# Editing a minibinder against ClpS

The target was ClpS from *Prosthecobacter*, an adaptor protein that delivers substrates to the ATP-dependent Clp protease. The binding site was a largely helical surface where exposed nonpolar side chains lay among polar and charged ones.

Target sequence: MTGSFHGPPQASATPVLPGRPRTAPAEPSLQPDLEPPYHVILHDDDEHTHRYVVNMMMQIFGYDASKGFQIACEVNESGRAIVVTCHKELAEFRVEQIHKYVDELPAANEPGPMKASMEPVE

Starting binder, 83 residues: MREILEELKRLVEEHPERFENFRFMVKELERHFDTNPDIVLEMLEIYLEEMESDPDFSADPVEREFKSLIKSLVEYFRRKRRR

This is the structural model for those sequences.
């Protein structure tokens, strides 16, 4: 199964399998079906700029400026945006990172962190 | 200044793989050009900073023209904002 793990899974699921009799087993995927992935959701407020969102997306998720700005626009226009989809434990960590993120702006009236949540992919 | 927007659109259309990362930017620029200049300025400054941080971007005459057009828009919207 390792051989078909060229994509990005969670990191490590497969399919099947080719010339290796050796084989074992087409090893079933690790248990992704038993535990659904979660969307991490960023929620709009009127206190944060697009630049704040871009900087946060780059710092937490390693996204480039284009991706960060797309998310900022979607949050502003739709009230919320999915920023990443991942397994539950990692999603919980990402929500916590967003809630602890502080931009290093020199502004005297720096707003508190933005709000995030998570929901299972159905 | 719409003339500069149209030239940006032309460059992206003529060189789609070279400017793939800017297609979203040009679309949003056109969408907000007349209605939300503050968002336009924020976007342009973010993308200009990214272009200036890449030492390879300005080696190509087409990329230099694209960057120069973006700089002109940034200066325009900065002046408009101060008034």

All structures and outcomes here were predicted by a model, and real binding may differ.

The target's Val54, Phe69 and Cys73 offered nonpolar surface, bordered by His50, Arg51, Asp64, Ala65, Ser66, Gln70 and Glu77. The binder met them with its second helix, which carried Phe24 and Arg31, and its third, which carried Ile46 and Tyr47. Each mutant was built from, and compared with, the best design so far, called the incumbent. Edits always refer to binder positions.

## F24L

F24L lowered computed binding. The binder's Phe24 had rested against the target's Phe69, Gln70 and Cys73, whereas the leucine mutant had no reliable pose. Leucine is also hydrophobic, so the loss suggested a need for the ring's size or flat shape.

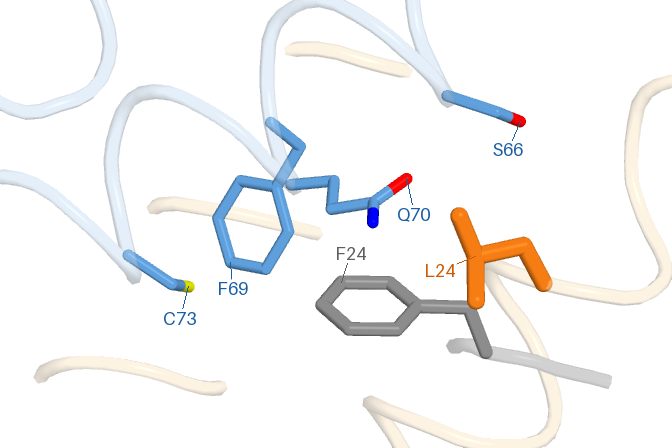
F24L beside the target's Ser66, Phe69, Gln70 and Cys73, with the old side chain gray, the new one orange and target residues blue. Throughout, dashed lines are the polar contacts of just the one model drawn; only those that persist from model to model count as bonds in the text.

## E75A

With E75A, computed binding was essentially unchanged. The binder's Glu75, on helix 5, had made no lasting contact with ClpS. The mutant's placement was uncertain, and the starting design remained the incumbent.

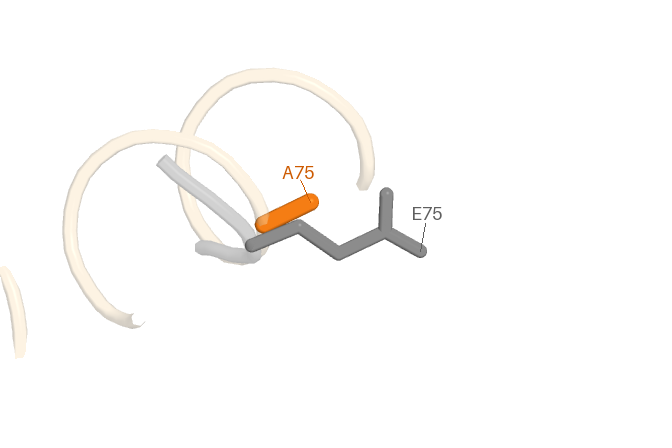
E75A, with no target residue near enough to draw.

## M25F/E28M/I39F/R81A

Computed binding went up with M25F/E28M/I39F/R81A, which became the incumbent. The binder's Glu28 had sat near the target's like-charged Glu77; Met28 instead packed against Cys73. The binder's Ile39 had only grazed the target's His50 and Asn76, while Phe39 lay against His50, Phe69 and Cys73. Positions 25 and 81 made no steady contact before or after. Less repulsion and fuller packing were plausible causes, though no single edit could be credited.

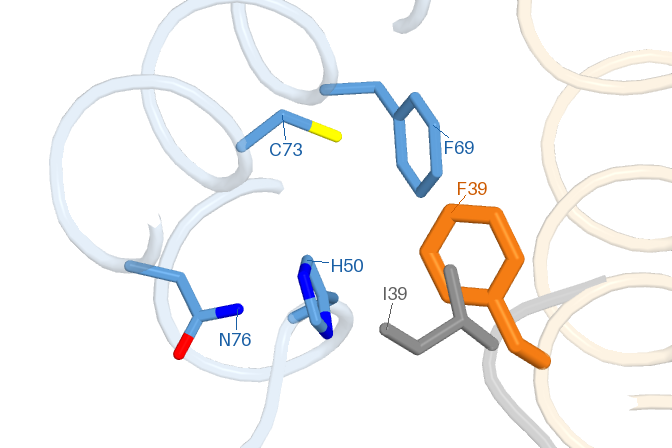
I39F among the target's His50, Phe69, Cys73 and Asn76.

## F39Y

F39Y sent computed binding sharply down. Tyrosine added only a hydroxyl to the binder ring that had contacted the target's His50, Phe69 and Cys73, yet the model could no longer place the binder with confidence. The hydroxyl may have been crowded, or buried without a hydrogen-bonding partner.

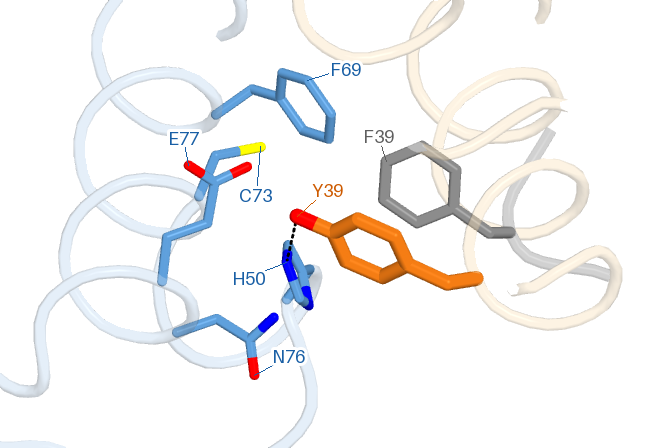
F39Y with the target's His50, Phe69, Cys73, Asn76 and Glu77.

## R31H/E42N/I46Q/E50H

The mutant R31H/E42N/I46Q/E50H showed a large fall in computed binding and no dependable pose. The binder's Arg31 had formed a salt bridge with the target's Glu77, which the shorter, mostly neutral histidine would struggle to keep. Its Glu42 had hydrogen-bonded to the backbone of the target's Arg51, and its Ile46, now polar, had covered Arg51, Val54 and Phe69. Any benefit from removing the binder's Glu50 from beside the target's Asp64 was hidden among these changes.

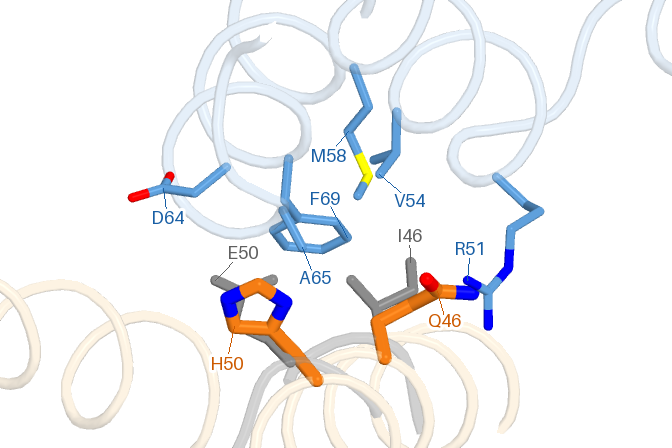
I46Q and E50H laid onto the incumbent's pose, near the target's Arg51, Val54, Asp64, Ala65 and Phe69.

## E49D/E50A

E49D/E50A raised computed binding, and both edits were carried forward. The binder's Asp49 kept the salt bridge that Glu49 had made with the target's Arg51. Ala50 only brushed the target's Ala65, but unlike glutamate it put no negative charge beside Asp64. That relief may have outweighed some lost packing: the binder's Phe39 left the target's Cys73 and Ile46 left Phe69, although Met28 reached Phe69.

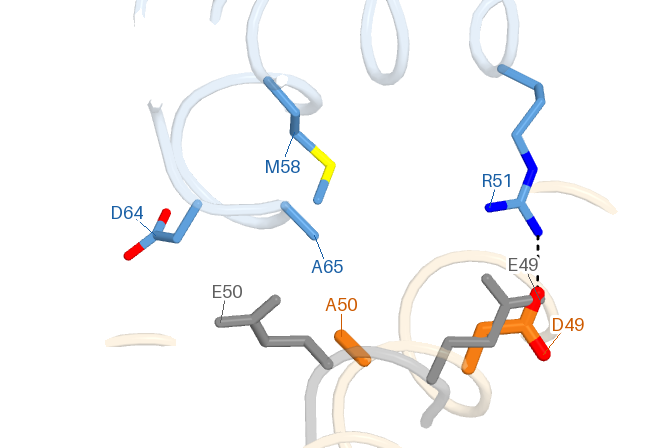
E49D and E50A beside the target's Arg51, Met58, Asp64 and Ala65.

## F24R

Computed binding dropped steeply with F24R, and no convincing pose emerged. A flexible, charged side chain had replaced the ring lying on the target's Phe69, Gln70 and Cys73. Together with the leucine result, this suggested that neither length nor hydrophobicity alone could stand in for phenylalanine.

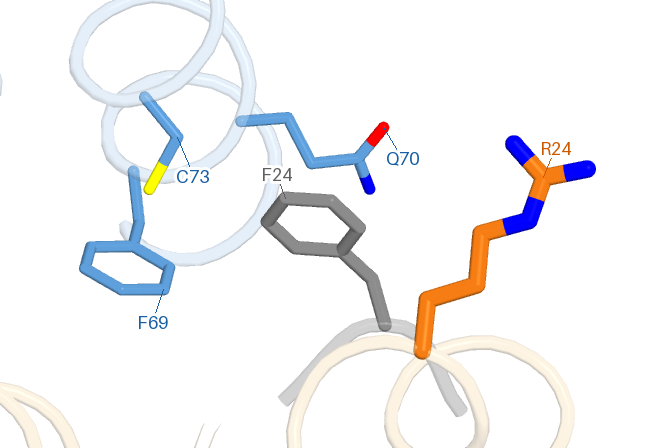
F24R laid onto the incumbent's pose, facing the target's Phe69, Gln70 and Cys73.

## F24L/M28W/E42I/M43F

For F24L/M28W/E42I/M43F, computed binding went far down, leaving the pose unresolved. The binder's Phe24, Met28 and Met43 had all touched the target's Phe69, so larger rings at 28 and 43 may have crowded it. Isoleucine could not reproduce Glu42's hydrogen bonds to the backbone of the target's His50 and Arg51, and F24L had already been unfavorable alone.

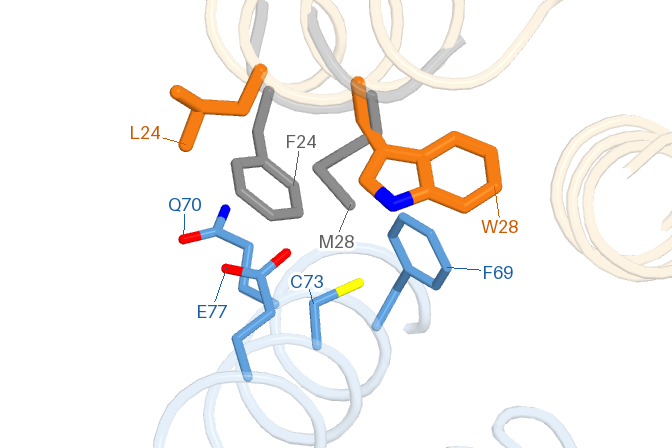
F24L and M28W laid onto the incumbent's pose, with the target's Phe69, Gln70, Cys73 and Glu77.

## I70V

I70V increased computed binding and gave a new incumbent. Neither side chain at this helix 5 position steadily touched ClpS. Elsewhere, the binder's Phe39 regained the target's Cys73, Ile46 regained Phe69 and Glu42 added a hydrogen bond to His50, while Met28 lost Phe69. The smaller residue may have let the helices settle differently, but no direct contact explained the gain.

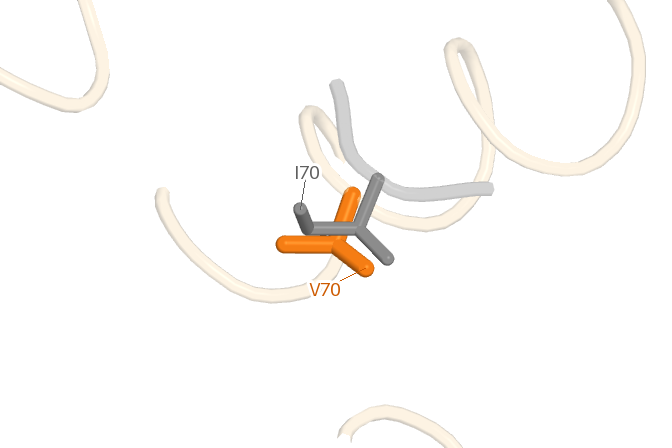
I70V, with no target residue within drawing range.

## M28K/E42D/M43W/Y47I

A large decrease in computed binding followed M28K/E42D/M43W/Y47I. The binder's Lys28 gained a salt bridge to the target's Glu77, and Trp43 still touched Phe69. However, the shorter Asp42 lost the hydrogen bonds to the target's His50 and Arg51, and Ile47 packed on Ala65 without Tyr47's bond to Ser66. The binder's Phe39 lost its packing as Phe22, Phe25 and Ala50 made new contacts, suggesting a shift into a poorer arrangement.

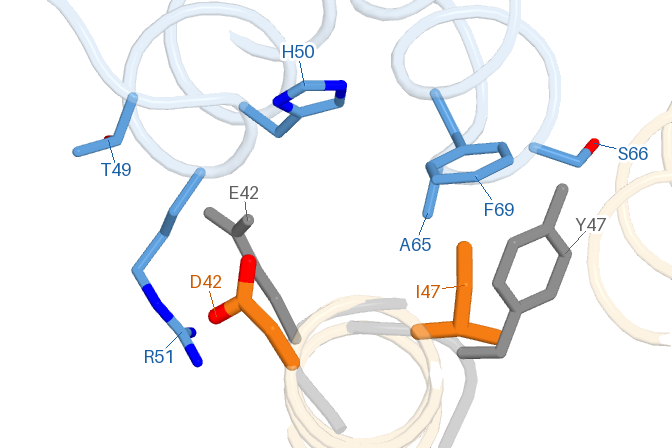
Y47I and E42D near the target's His50, Arg51, Ala65, Ser66 and Phe69.

## F39I/Y47S

F39I/Y47S cut computed binding heavily, and the binder could not be placed reliably. Both edits removed rings that had flanked the target's Phe69. Isoleucine at 39 had made little contact in the starting design, and serine at 47, despite its hydroxyl, was probably too short to reach the target's Ser66.

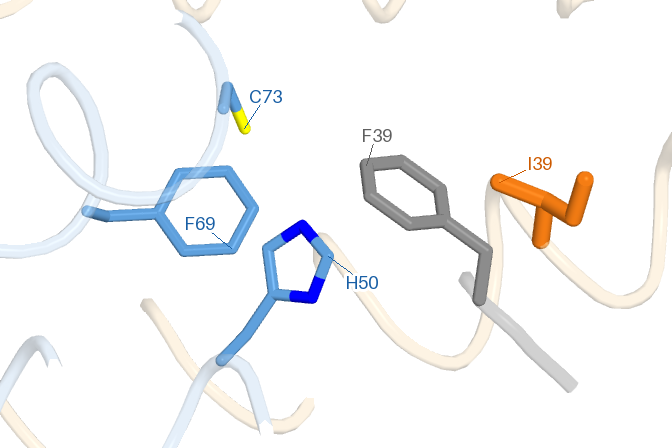
F39I beside the target's His50, Phe69 and Cys73.

## N21K/F24K/M43F/D49E

Computed binding fell a long way with N21K/F24K/M43F/D49E, which had no trustworthy pose. The binder's Asn21 had hydrogen-bonded to the target's Asp64 and, through the backbone, to Ser66. Lys24 put a charge on the patch around the target's Phe69, as arginine had, and Phe43 added bulk there. D49E seemed a less likely cause, since glutamate had paired with the target's Arg51 before.

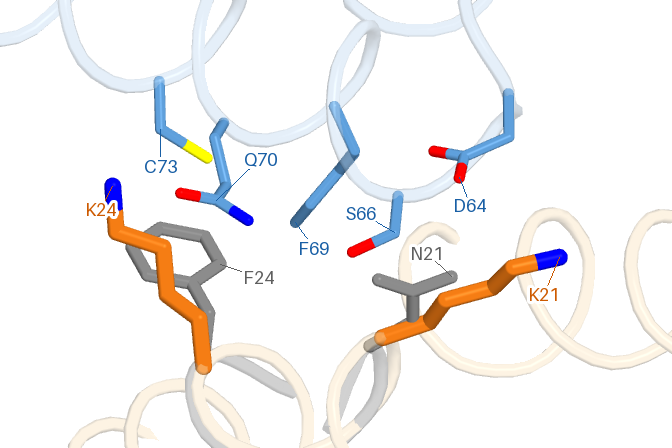
F24K and N21K laid onto the incumbent's pose, near the target's Asp64, Ser66, Phe69, Gln70 and Cys73.

## I4V/F19L/M43A/E63K

With I4V/F19L/M43A/E63K, computed binding rose, and this mutant took over as incumbent. Of the edited positions, only 43 steadily contacted ClpS, and alanine still touched the target's Phe69 as methionine had. The binder's Met28 now packed on Phe69 and Cys73, while Ile46 lost Phe69. A small residue at 43 may have made room for the target's ring, though the other edits could have acted through the binder's fold.

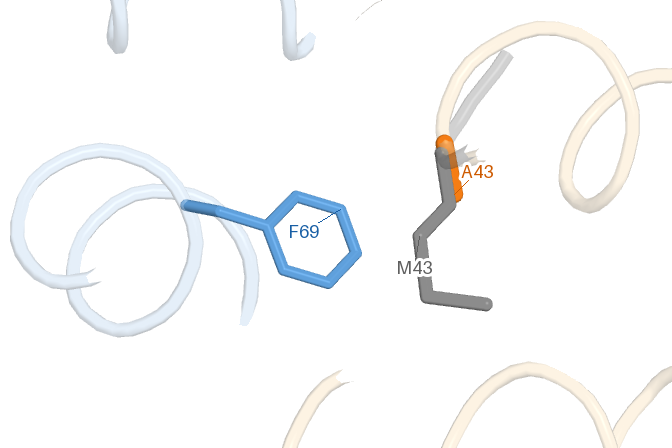
M43A against the target's Phe69.

## N21G/M28Q/R31K/A50E

N21G/M28Q/R31K/A50E brought computed binding down. The contacts changed little and did not explain the loss. The binder's Gly21 kept the backbone bond to the target's Ser66, Gln28 lay on Phe69 and Cys73, Lys31 paired with Glu77, and Glu50 packed on Ala65. Possible costs were a polar amide on nonpolar surface, glycine in a helix, and the return of an acid near the target's Asp64.

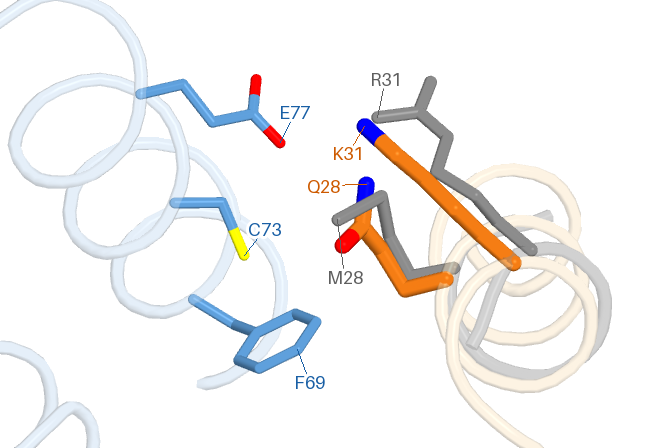
M28Q and R31K with the target's Phe69, Cys73 and Glu77.

## F24L/A43S/Y47L/D49S

Computed binding was much lower for F24L/A43S/Y47L/D49S, and its pose was uncertain. The binder lost the Phe24 and Tyr47 rings around the target's Phe69 and gained a polar serine beside it. Leu47 had no hydroxyl for the target's Ser66, and Ser49 had no charge for Arg51. Any of these could have contributed.

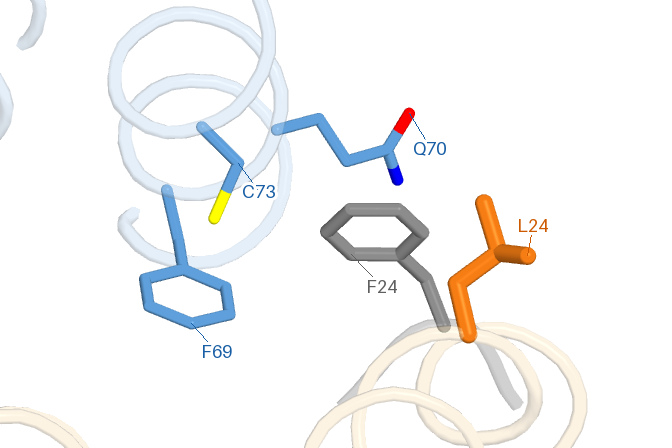
F24L laid onto the incumbent's pose, beside the target's Phe69, Gln70 and Cys73.

## F22K/R31K/Y47L/D56E

F22K/R31K/Y47L/D56E also drove computed binding far down, with no settled pose. The binder's Phe22 and Asp56 had lacked steady target contacts, and lysine at 31 had earlier kept the bridge to the target's Glu77. Losing Tyr47's hold on the target's Ser66 and Phe69 was therefore a likely cause, although Lys22 might have disturbed the fold.

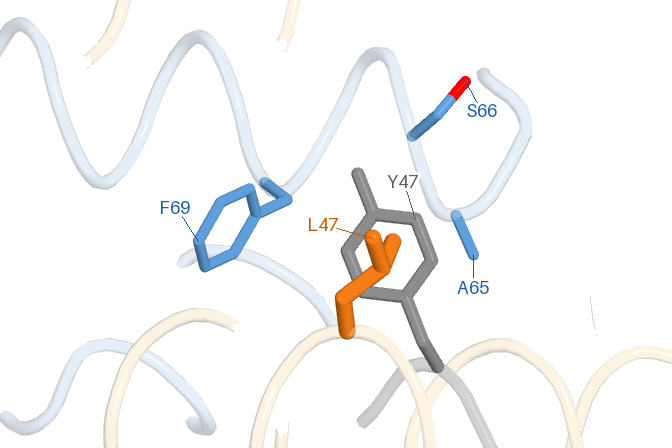
Y47L near the target's Ala65, Ser66 and Phe69.

## N21L/I46E

N21L/I46E produced a steep decline in computed binding and no credible pose. The binder's Asn21 had bonded to the target's Ser66 through the backbone, which leucine could in principle also do. Its Ile46 had packed against the target's His50, Arg51 and Val54. Burying a carboxylate there was probably costly even with the arginine nearby, consistent with the earlier mutant carrying glutamine at 46.

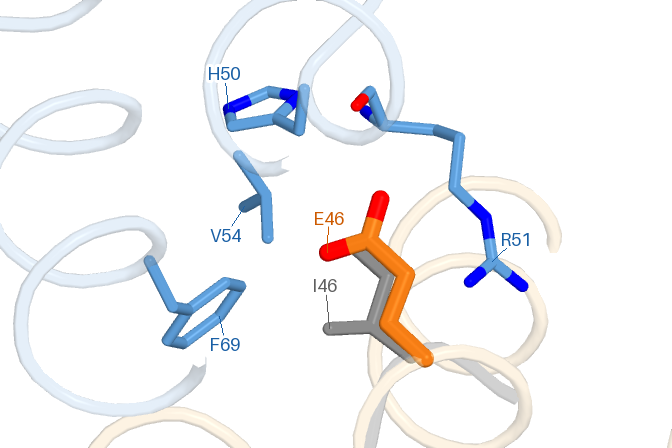
I46E laid onto the incumbent's pose, among the target's His50, Arg51, Val54 and Phe69.

## The final design

The best design was the incumbent established by I4V/F19L/M43A/E63K. Relative to the start, it carried I4V/F19L/M25F/E28M/I39F/M43A/E49D/E50A/E63K/I70V/R81A. Its computed binding was far higher, and its interface was predicted with confidence.

Final sequence: MREVLEELKRLVEEHPERLENFRFFVKMLERHFDTNPDFVLEALEIYLDAMESDPDFSADPVKREFKSLVKSLVEYFRRKARR

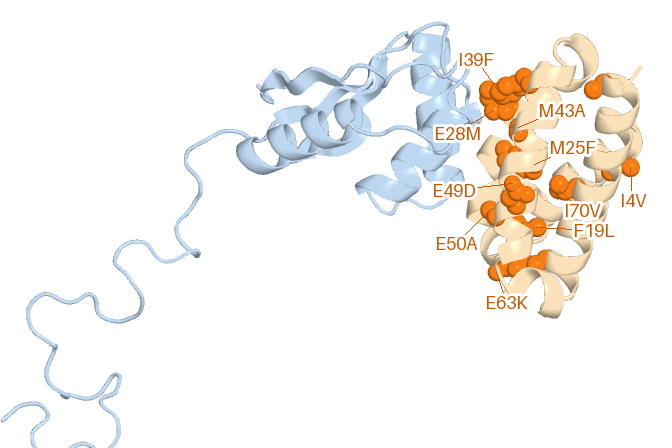
The final complex, with the target pale blue, the binder pale orange and side chains that differ from the start as orange spheres.

## What ClpS asks of a binder

The predictions favored a nonpolar collar around the target's Phe69 and Cys73: phenylalanine at binder positions 24 and 39, methionine at 28, a small residue at 43, and tyrosine at 47, which also hydrogen-bonded to the target's Ser66. Isoleucine at 46 covered the target's His50, Arg51 and Val54. Only the preferences at 24 and 39 were tested by single edits; the others were inferred from combinations.

Around this center, the predictions favored matched polar partners. The binder's Arg31 paired with the target's Glu77, an acid at 49 with Arg51, Glu42 with His50 and the nearby backbone, and position 21 with Ser66 through a backbone bond.

The modelled results argued against replacing Phe24 or adding a hydroxyl to Phe39. More tentatively, they disfavored losing Tyr47, shortening Glu42, making position 46 polar, putting bulky rings at 43, and placing acids at 28 or 50, where they would face the target's Glu77 and Asp64.